Changing a nanobody against an HTH merR-type domain-containing protein

The target is an HTH merR-type domain-containing protein from Gammaproteobacteria.

Target sequence: MTDQLFKESENSYYDFFKKVKVGIHEVSDITNVPARKIRYWQDKGYIEASSGNSNTRQYDLFNVKKIVLIKELLDDGHTLEGASRKVDNRINTLKEVFDLVIPAELKP

Starting nanobody, numbered sequentially: QVQLVESGGGLVQAGGSLRLSCAASGITLSNYPVGWYRQAPGKERELVAGILGGYSITYYADSVKGRFTISRDNAKNTVYLQMNSLKPEDTAVYYCAAFGDYPGLTVYWGQGTQVTVSS

In silico complex, binder last:
């Protein structure tokens, strides 16, 4: 893969995952996490909505992916705090390997 | 082996319509977010439309909203871009992309199909 094609793939991935936004009910449907739990995780600071509008929260696909990963670790018996930390570490590792810019909303 | 193959491009007069197809093999497209991108000469590749997680979640760039429709046919493992009311500004190579999951943030690209809109 040429350097130009690799950079276009990274840019396109980031652009898609930032621009596609969904509401909390769509997130709940995609992740199979009840909306009440998604709000709770957000209130605790483990996830963050992409918009600052508290009445019509919108989530990008980085947020959705983080929620899926946290749910999988909870299903495996991790605590919410432990799951969130492990997901954050995984995102940082991928950034280092692929030089991918992770949106600030996904970092603690 | 994963392959995405775009088809349906061509030369069309302004105001006309085209339907692009992205047929996949080696992956099941309904499991992936899929986007249509376009790139005109001298410009950066831009996201035109996207579809994910069932058929109710779509995205459109402002420049194509109301004119373009993305859809998915799971039986044919194919994603479509219906392009209506085409303008010369829509002239570009159109690419489909499927976005893999963790680990590895893989992007599968097609080879592109040329769309040329004459005035």
């Amino acid at each position: 893969m040429t350097d130009q094609l690799f950079k276009e793939s990274e840019n396109s991935y980031y652009d898609f995952f930032k621009k596609v936004k969904v509401g909390i009910h769509e997130v709940s449907d995609i992740t199979n996490v009840p909306a009440r739990k998604i709000r709770y995780w957000q209130d605790k600071g483990y996830i963050e909505a992409s918009s600052g509008n508290s009445n019509t929260r919108q989530y990008d696909l980085f947020n959705v992916k983080k929620i899926v990963l946290i749910k999988e670790l909870l299903d495996d018996g991790h605590t919410l705090e432990g799951a969130s930390r492990k997901v954050d570490n995984r995102i940082n590792t991928l950034k280092e390997v692929f030089d991918l810019v992770i949106p600030a909303e996904l970092k603690p | 082996q994963v392959q995405l193959v775009e088809s349906g491009g061509g030369l069309v007069q302004a105001g006309g319509s085209l339907r692009l197809s992205c047929a996949a093999s080696g992956i099941t497209l309904s499991n992936y977010p899929v986007g249509w991108y376009r790139q005109a000469p001298g410009k950066e590749r831009e996201l035109v439309a996207g579809i994910l997680g069932g058929y109710s979640i779509t995205y459109y760039a402002d420049s194509v909203k109301g004119r373009f429709t993305i859809s998915r046919d799971n039986a044919k493992n194919t994603v479509y871009l219906q392009m209506n009311s085409l303008k010369p500004e829509d002239t570009a190579v159109y690419y489909c992309a499927a976005f893999g999951d963790y680990p590895g943030l893989t992007v599968y690209w097609g080879q592109g199909t040329q769309v040329t809109v004459s005035s």

All structures and binding effects here are computed estimates, untested by experiment.

Problem: Is replacing the binder's Pro33 with Met and Gly104 with Arg positive, negative or neutral for affinity?

Solution: Neutral, the prediction suggests. In CDR1, Pro33 rests against the target's Phe16, and the longer Met also reaches Phe17. Position 104, in CDR3, makes no lasting contact either way. The binder's Tyr102 and Leu105 gain packing too, without evident benefit, so the starting sequence remains the working design.

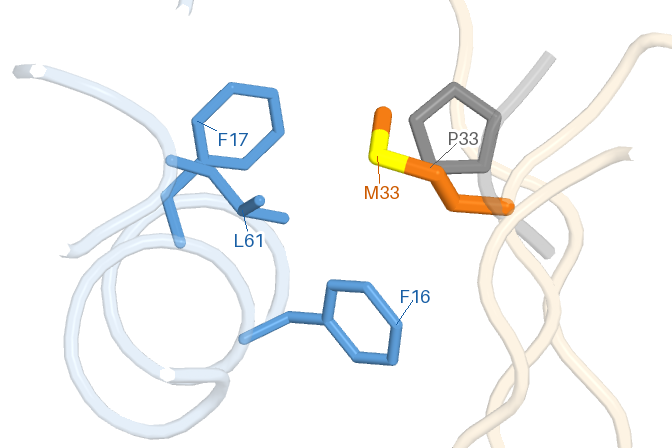
Pro33 to Met beside the target's Phe16, Phe17 and Leu61, with the old side chain gray, the new orange and target residues blue. Each close-up shows one of several predicted models, with close polar atoms joined by dashes; only those that persist from model to model count as bonds in the text.

Problem: Does a candidate with Ile51 to Leu and Tyr102 to Asp bind more tightly than the working design?

Solution: No, less tightly by prediction, and it is dropped. Ile51 in CDR2 only grazes the target's Phe16, while Tyr102 lies against its Lys65 and Leu94. A short, charged Asp may substitute poorly for that ring, but the candidate has no reliable modelled position, and neither replacement is isolated.

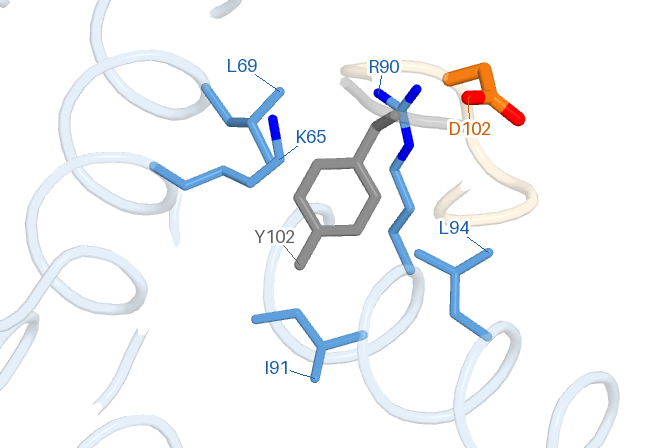
Tyr102 to Asp, overlaid on the earlier pose near the target's Lys65 and Leu94.

Problem: Would the binder bind better or worse after Tyr102 to Arg and Val107 to Tyr?

Solution: Better, as computed, and both replacements enter the working design. In CDR3, Val107 touches the target's Ser9 and Tyr13; the larger Tyr extends along that helix to Glu10. Arg102 gives up the old ring's packing without finding a stable partner, and the binder's Gly100 loses its backbone hydrogen bond to the target's Tyr13. Broader coverage by Tyr107 is a plausible, unproven explanation.

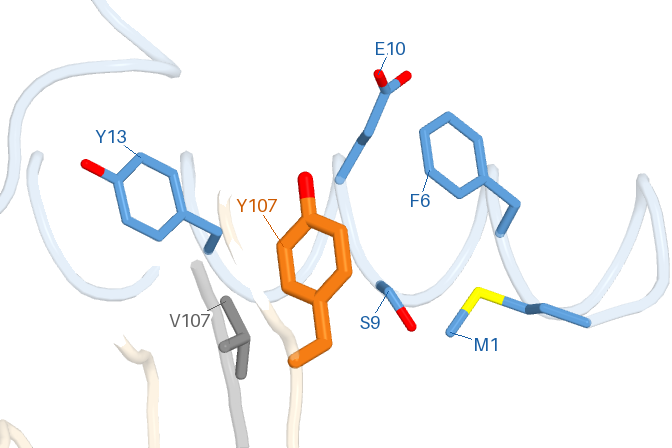
Val107 to Tyr beside the target's Phe6, Ser9, Glu10 and Tyr13.

Problem: Does Gly50 to Phe leave binding intact?

Solution: No, it severely impairs predicted binding and is discarded. Gly50 in CDR2 just brushes the target's Phe16, and with Phe there the binder has no convincing placement. Glycine has no side chain, so the likely trouble is a ring forced into too little space.

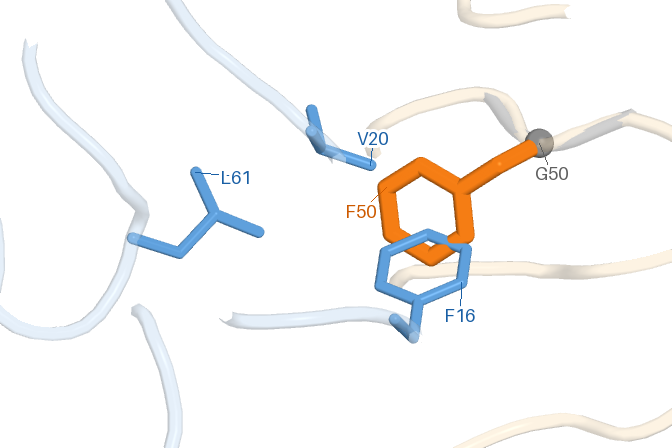
Gly50 to Phe, overlaid on the earlier pose near the target's Phe16, Val20 and Leu61.

Problem: How do Gly50 to Met and Asp101 to Met rate for affinity?

Solution: Strongly negative, most likely, so neither is kept. Asp101 in CDR3 has no persistent target contact in the current working design, and the candidate cannot be placed reliably. Even flexible Met may crowd the space by the target's Phe16, though removing the binder's charge at 101 could also matter.

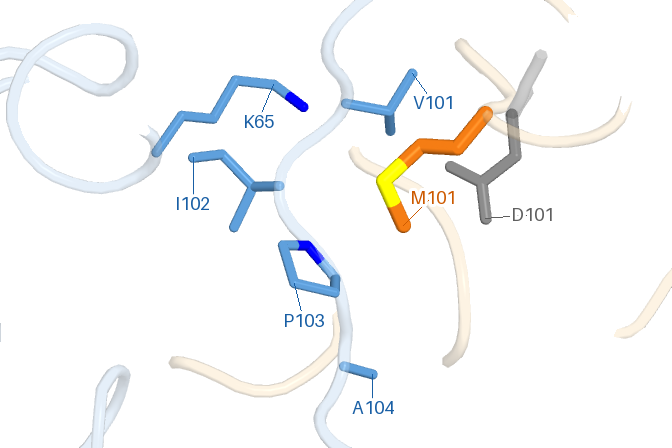
Asp101 to Met, overlaid on the earlier pose near the target's Lys65 and Val101 through Ala104.

Problem: Do Tyr55 to Leu and Gly100 to Asp tighten binding?

Solution: No, it is expected to be about as tight, and the working design stands. Tyr55 in CDR2 lies against the target's Ile30 and hydrogen-bonds to its backbone; Leu does neither, and the binder's Ile57 also leaves that residue. Position 100 stays without a partner, but neighbouring Asp101 gains packing and a hydrogen bond with the target's Tyr13. Gains and losses may cancel.

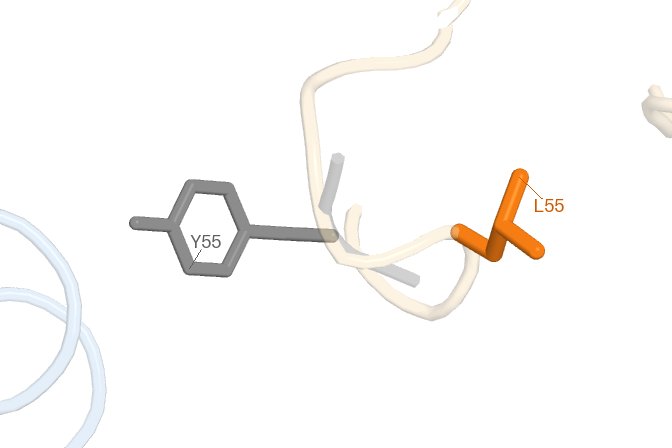
Tyr55 to Leu, with the old binder overlaid on the new pose and no target residue near enough to draw.

Problem: Is binding better or worse with Asn31 to Val and Tyr55 to Met?

Solution: Neither, it is predicted to be similar, and the candidate is set aside. Val31 in CDR1 reaches the target's Ala104, where Asn had no regular contact. Met55 keeps the packing on the target's Ile30 but lacks a hydroxyl for the hydrogen bond. The binder's Ile57 loses Ile30, while its Arg45 gains packing on the target's Glu8. Tyr55's hydrogen bond appears dispensable.

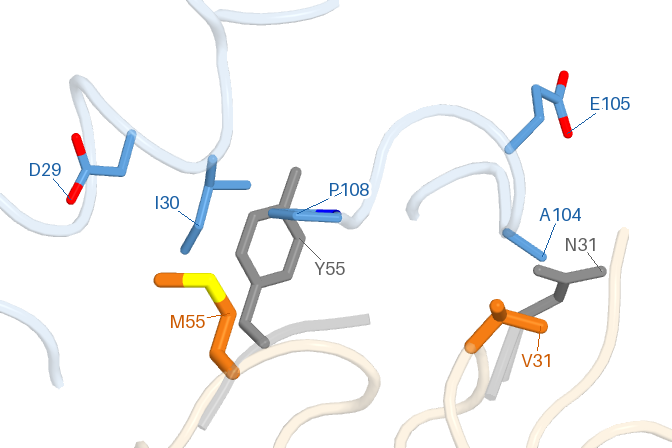
Tyr55 to Met and Asn31 to Val, with the target's Asp29, Ile30 and Ala104.

Problem: Does binding survive Ile57 to Val and Gly100 to Arg?

Solution: Yes, and it improves in the prediction, so both join the working design. Ile57 in CDR2 touches the target's Val22, Glu26 and Ile30; the smaller Val keeps only Val22. Arg100 has no firm partner, but the binder's Asp101 gains a hydrogen bond to the target's Tyr13. A side chain at 100 may settle the loop, although Asp there accompanied the same bond without a net gain.

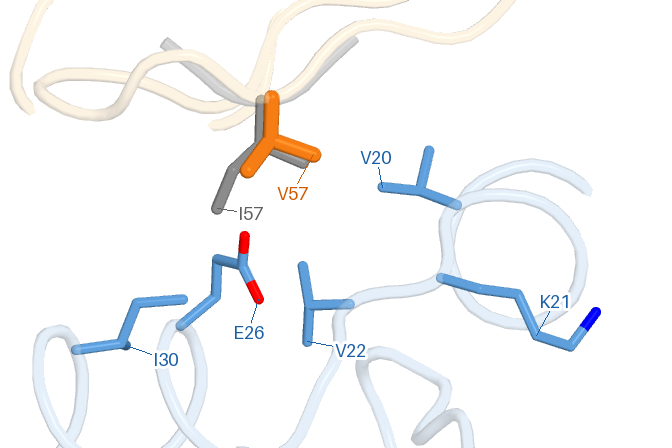
Ile57 to Val beside the target's Val22, Glu26 and Ile30.

Problem: Are Tyr59 to Gly and Tyr107 to Phe positive, negative or neutral for affinity?

Solution: Very negative, according to the model, and they are rejected. Tyr59 in CDR2 leans on the target's Lys19, and Tyr107 now covers its Phe6, Ser9, Glu10 and Tyr13. No dependable complex emerges. Gly removes a whole ring and Phe only a hydroxyl, making position 59 the likelier cause, though they are not tested separately.

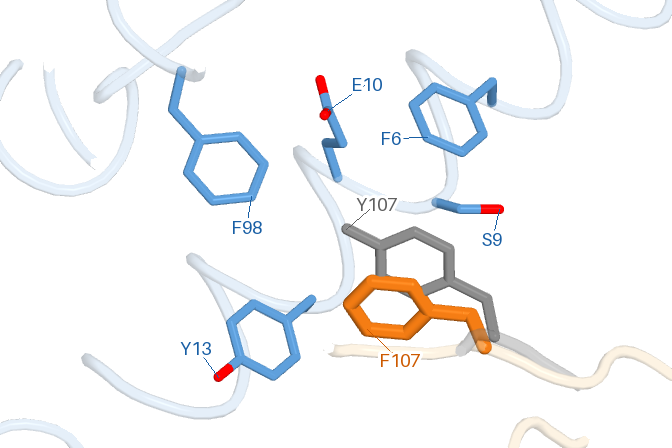
Tyr107 to Phe, overlaid on the earlier pose near the target's Phe6, Ser9, Glu10 and Tyr13.

Problem: Does the candidate with Val57 to Ile and Phe99 to Ile hold the target more tightly?

Solution: No, far less tightly as modelled, and it is dropped. Val57 touches the target's Val22, while Phe99 in CDR3 nestles against its Ser12, Tyr13 and Phe16. The candidate's placement is uncertain. Earlier designs tolerate Ile57, so suspicion falls on Ile99, whose branched shape may fit poorly among aromatic rings.

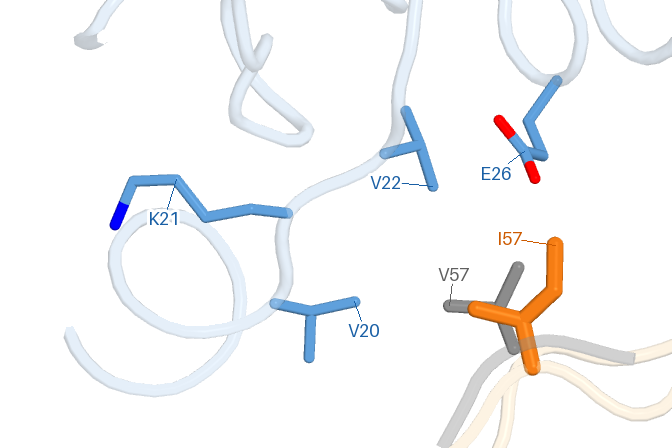
Val57 to Ile, overlaid on the earlier pose near the target's Val22 and Glu26.

Problem: Would Asp101 to Glu with Tyr107 to Val strengthen or weaken the binder's hold on the target?

Solution: Neither, by prediction, so the working design is unchanged. Glu101 keeps Asp's hydrogen bond to the target's Tyr13 and salt bridge to Lys65. It adds packing on Tyr13 and Phe17 and a backbone hydrogen bond with the target's Glu105, whose like charge is close by. Val107 retains only the target's Ser9, and the binder's Arg102 loses a salt bridge that the working design now makes with the target's Glu72.

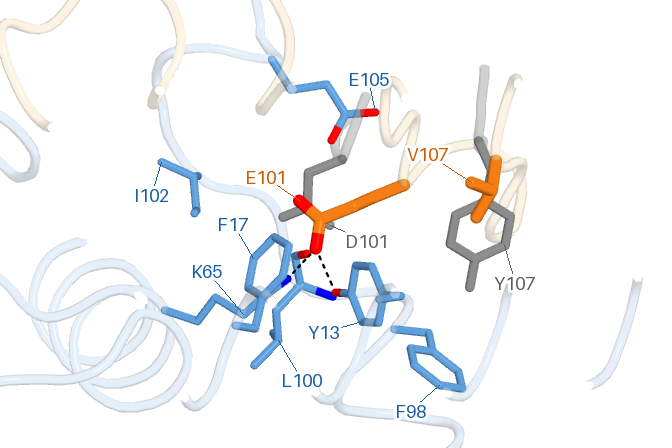
Asp101 to Glu and Tyr107 to Val, with the target's Tyr13, Phe17, Lys65 and Glu105.

Problem: Is binding preserved after Gly53 to Ser?

Solution: No, it is predicted to suffer badly, and Gly stays. This CDR2 glycine has no consistent target contact, whereas Ser hydrogen-bonds to the backbone of the target's Glu105. But the binder shifts, separating its Pro33 from the target's Phe17 and its Arg102 from Glu72. The new bond apparently comes at the expense of the overall fit.

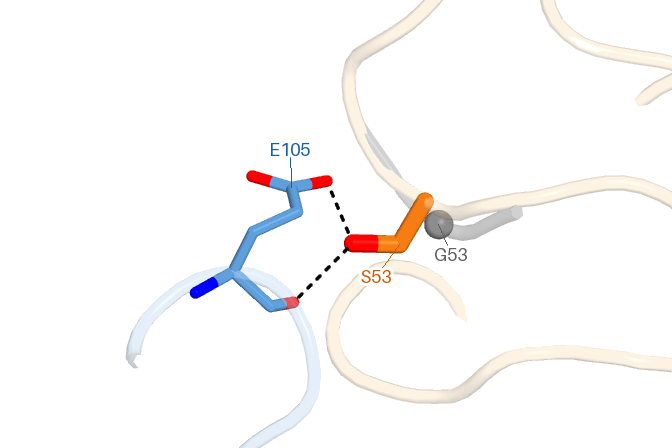
Gly53 to Ser beside the target's Glu105.

Problem: How does Tyr107 to Val alone rate for affinity?

Solution: Strongly negative in the calculation, so Tyr stays. Val keeps the target's Ser9 but loses Phe6, Glu10 and Tyr13, and the binder's Pro33 loses the target's Phe17. This isolates the value of the large side chain at 107, and suggests that Glu101 compensated for its absence in the earlier pairing.

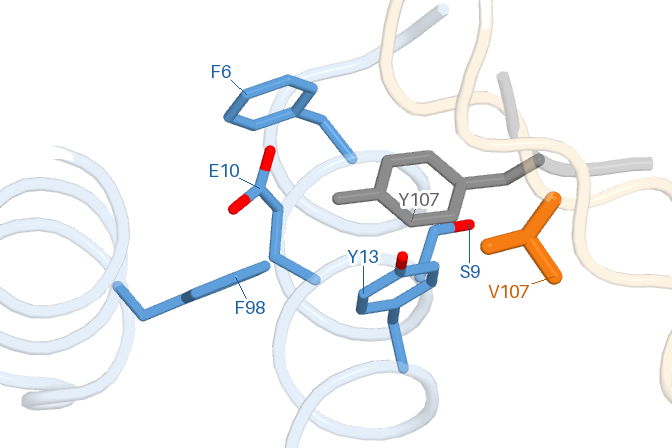
Tyr107 to Val beside the target's Phe6, Ser9, Glu10 and Tyr13.

Problem: Do Gly50 to Tyr and Asp101 to Phe give tighter binding?

Solution: No, predicted binding is much weaker, and neither is retained. The model finds no trustworthy arrangement. Tyr probably crowds the target's Phe16, and Phe101 can reproduce neither Asp's hydrogen bond to the target's Tyr13 nor its salt bridge to Lys65. Either replacement could be enough.

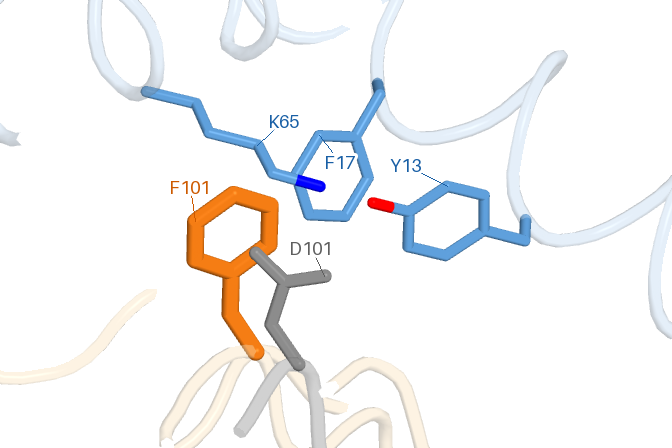
Asp101 to Phe, overlaid on the earlier pose near the target's Tyr13, Phe17 and Lys65.

Problem: Would the binder do better or worse after Gly104 to Arg alone?

Solution: Better, the prediction says, and it joins the working design. Neither residue holds a lasting contact with the target, so contacts do not explain the gain. The same replacement brought no net change alongside Met33 in the starting design, so its benefit may depend on context.

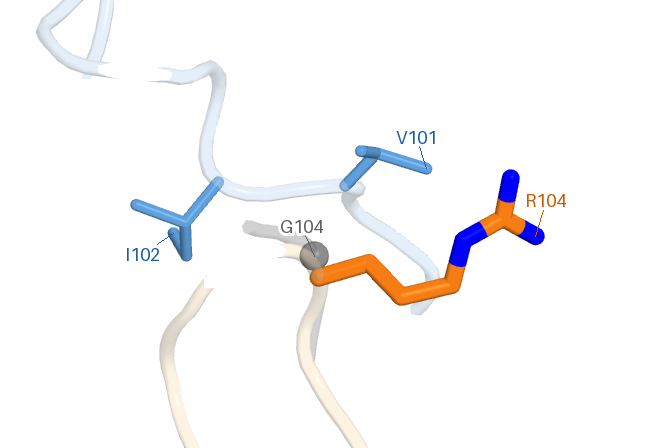
Gly104 to Arg near the target's Val101 and Ile102.

Problem: Do Phe99 to Ile and Pro103 to Tyr leave binding intact?

Solution: No, computed binding falls sharply, and both are discarded. Phe99 sits among the target's Tyr13, Phe16 and Phe17, while the binder's Pro103 in CDR3 only skims the target's Pro103. The candidate has no credible placement. Losing the ring at 99 is again suspect, though removing proline may also loosen the loop.

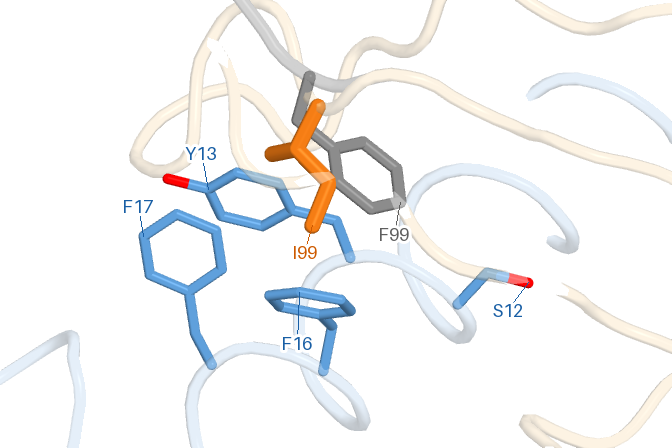
Phe99 to Ile, overlaid on the earlier pose near the target's Ser12, Tyr13, Phe16 and Phe17.

The best design overall carries Ile57 to Val, Gly100 to Arg, Tyr102 to Arg, Gly104 to Arg and Val107 to Tyr. Its predicted binding is far better than at the start, with moderate confidence in the modelled interface.

Final sequence: QVQLVESGGGLVQAGGSLRLSCAASGITLSNYPVGWYRQAPGKERELVAGILGGYSVTYYADSVKGRFTISRDNAKNTVYLQMNSLKPEDTAVYYCAAFRDRPRLTYYWGQGTQVTVSS

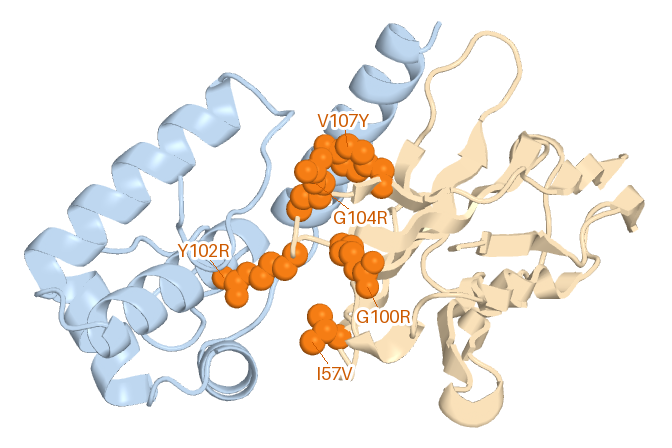
The final complex, with the target pale blue, the binder pale orange and changed side chains as orange spheres.

The predictions favor a binder that covers the target's helical face from Phe6 to Phe17 with aromatic side chains. The evidence is clearest for Tyr107 and suggestive for Phe99. The binder's Pro33 and Leu47 add packing on the target's Phe16, and its framework Tyr37 and Trp109 hydrogen-bond to the target's Ser12 backbone and Ser9, respectively. Tyr59 against the target's Lys19 and Val20 also looks worth keeping.

The models also favor an acid at binder position 101, meeting the target's Tyr13 and Lys65, and place Arg102 opposite the target's Glu72. Val suffices at 57, position 55 is tolerant, and Arg104 helps for reasons the contacts leave open. They disfavor bulk at Gly50, even a small Ser at Gly53, and shrinking Tyr107 without compensation.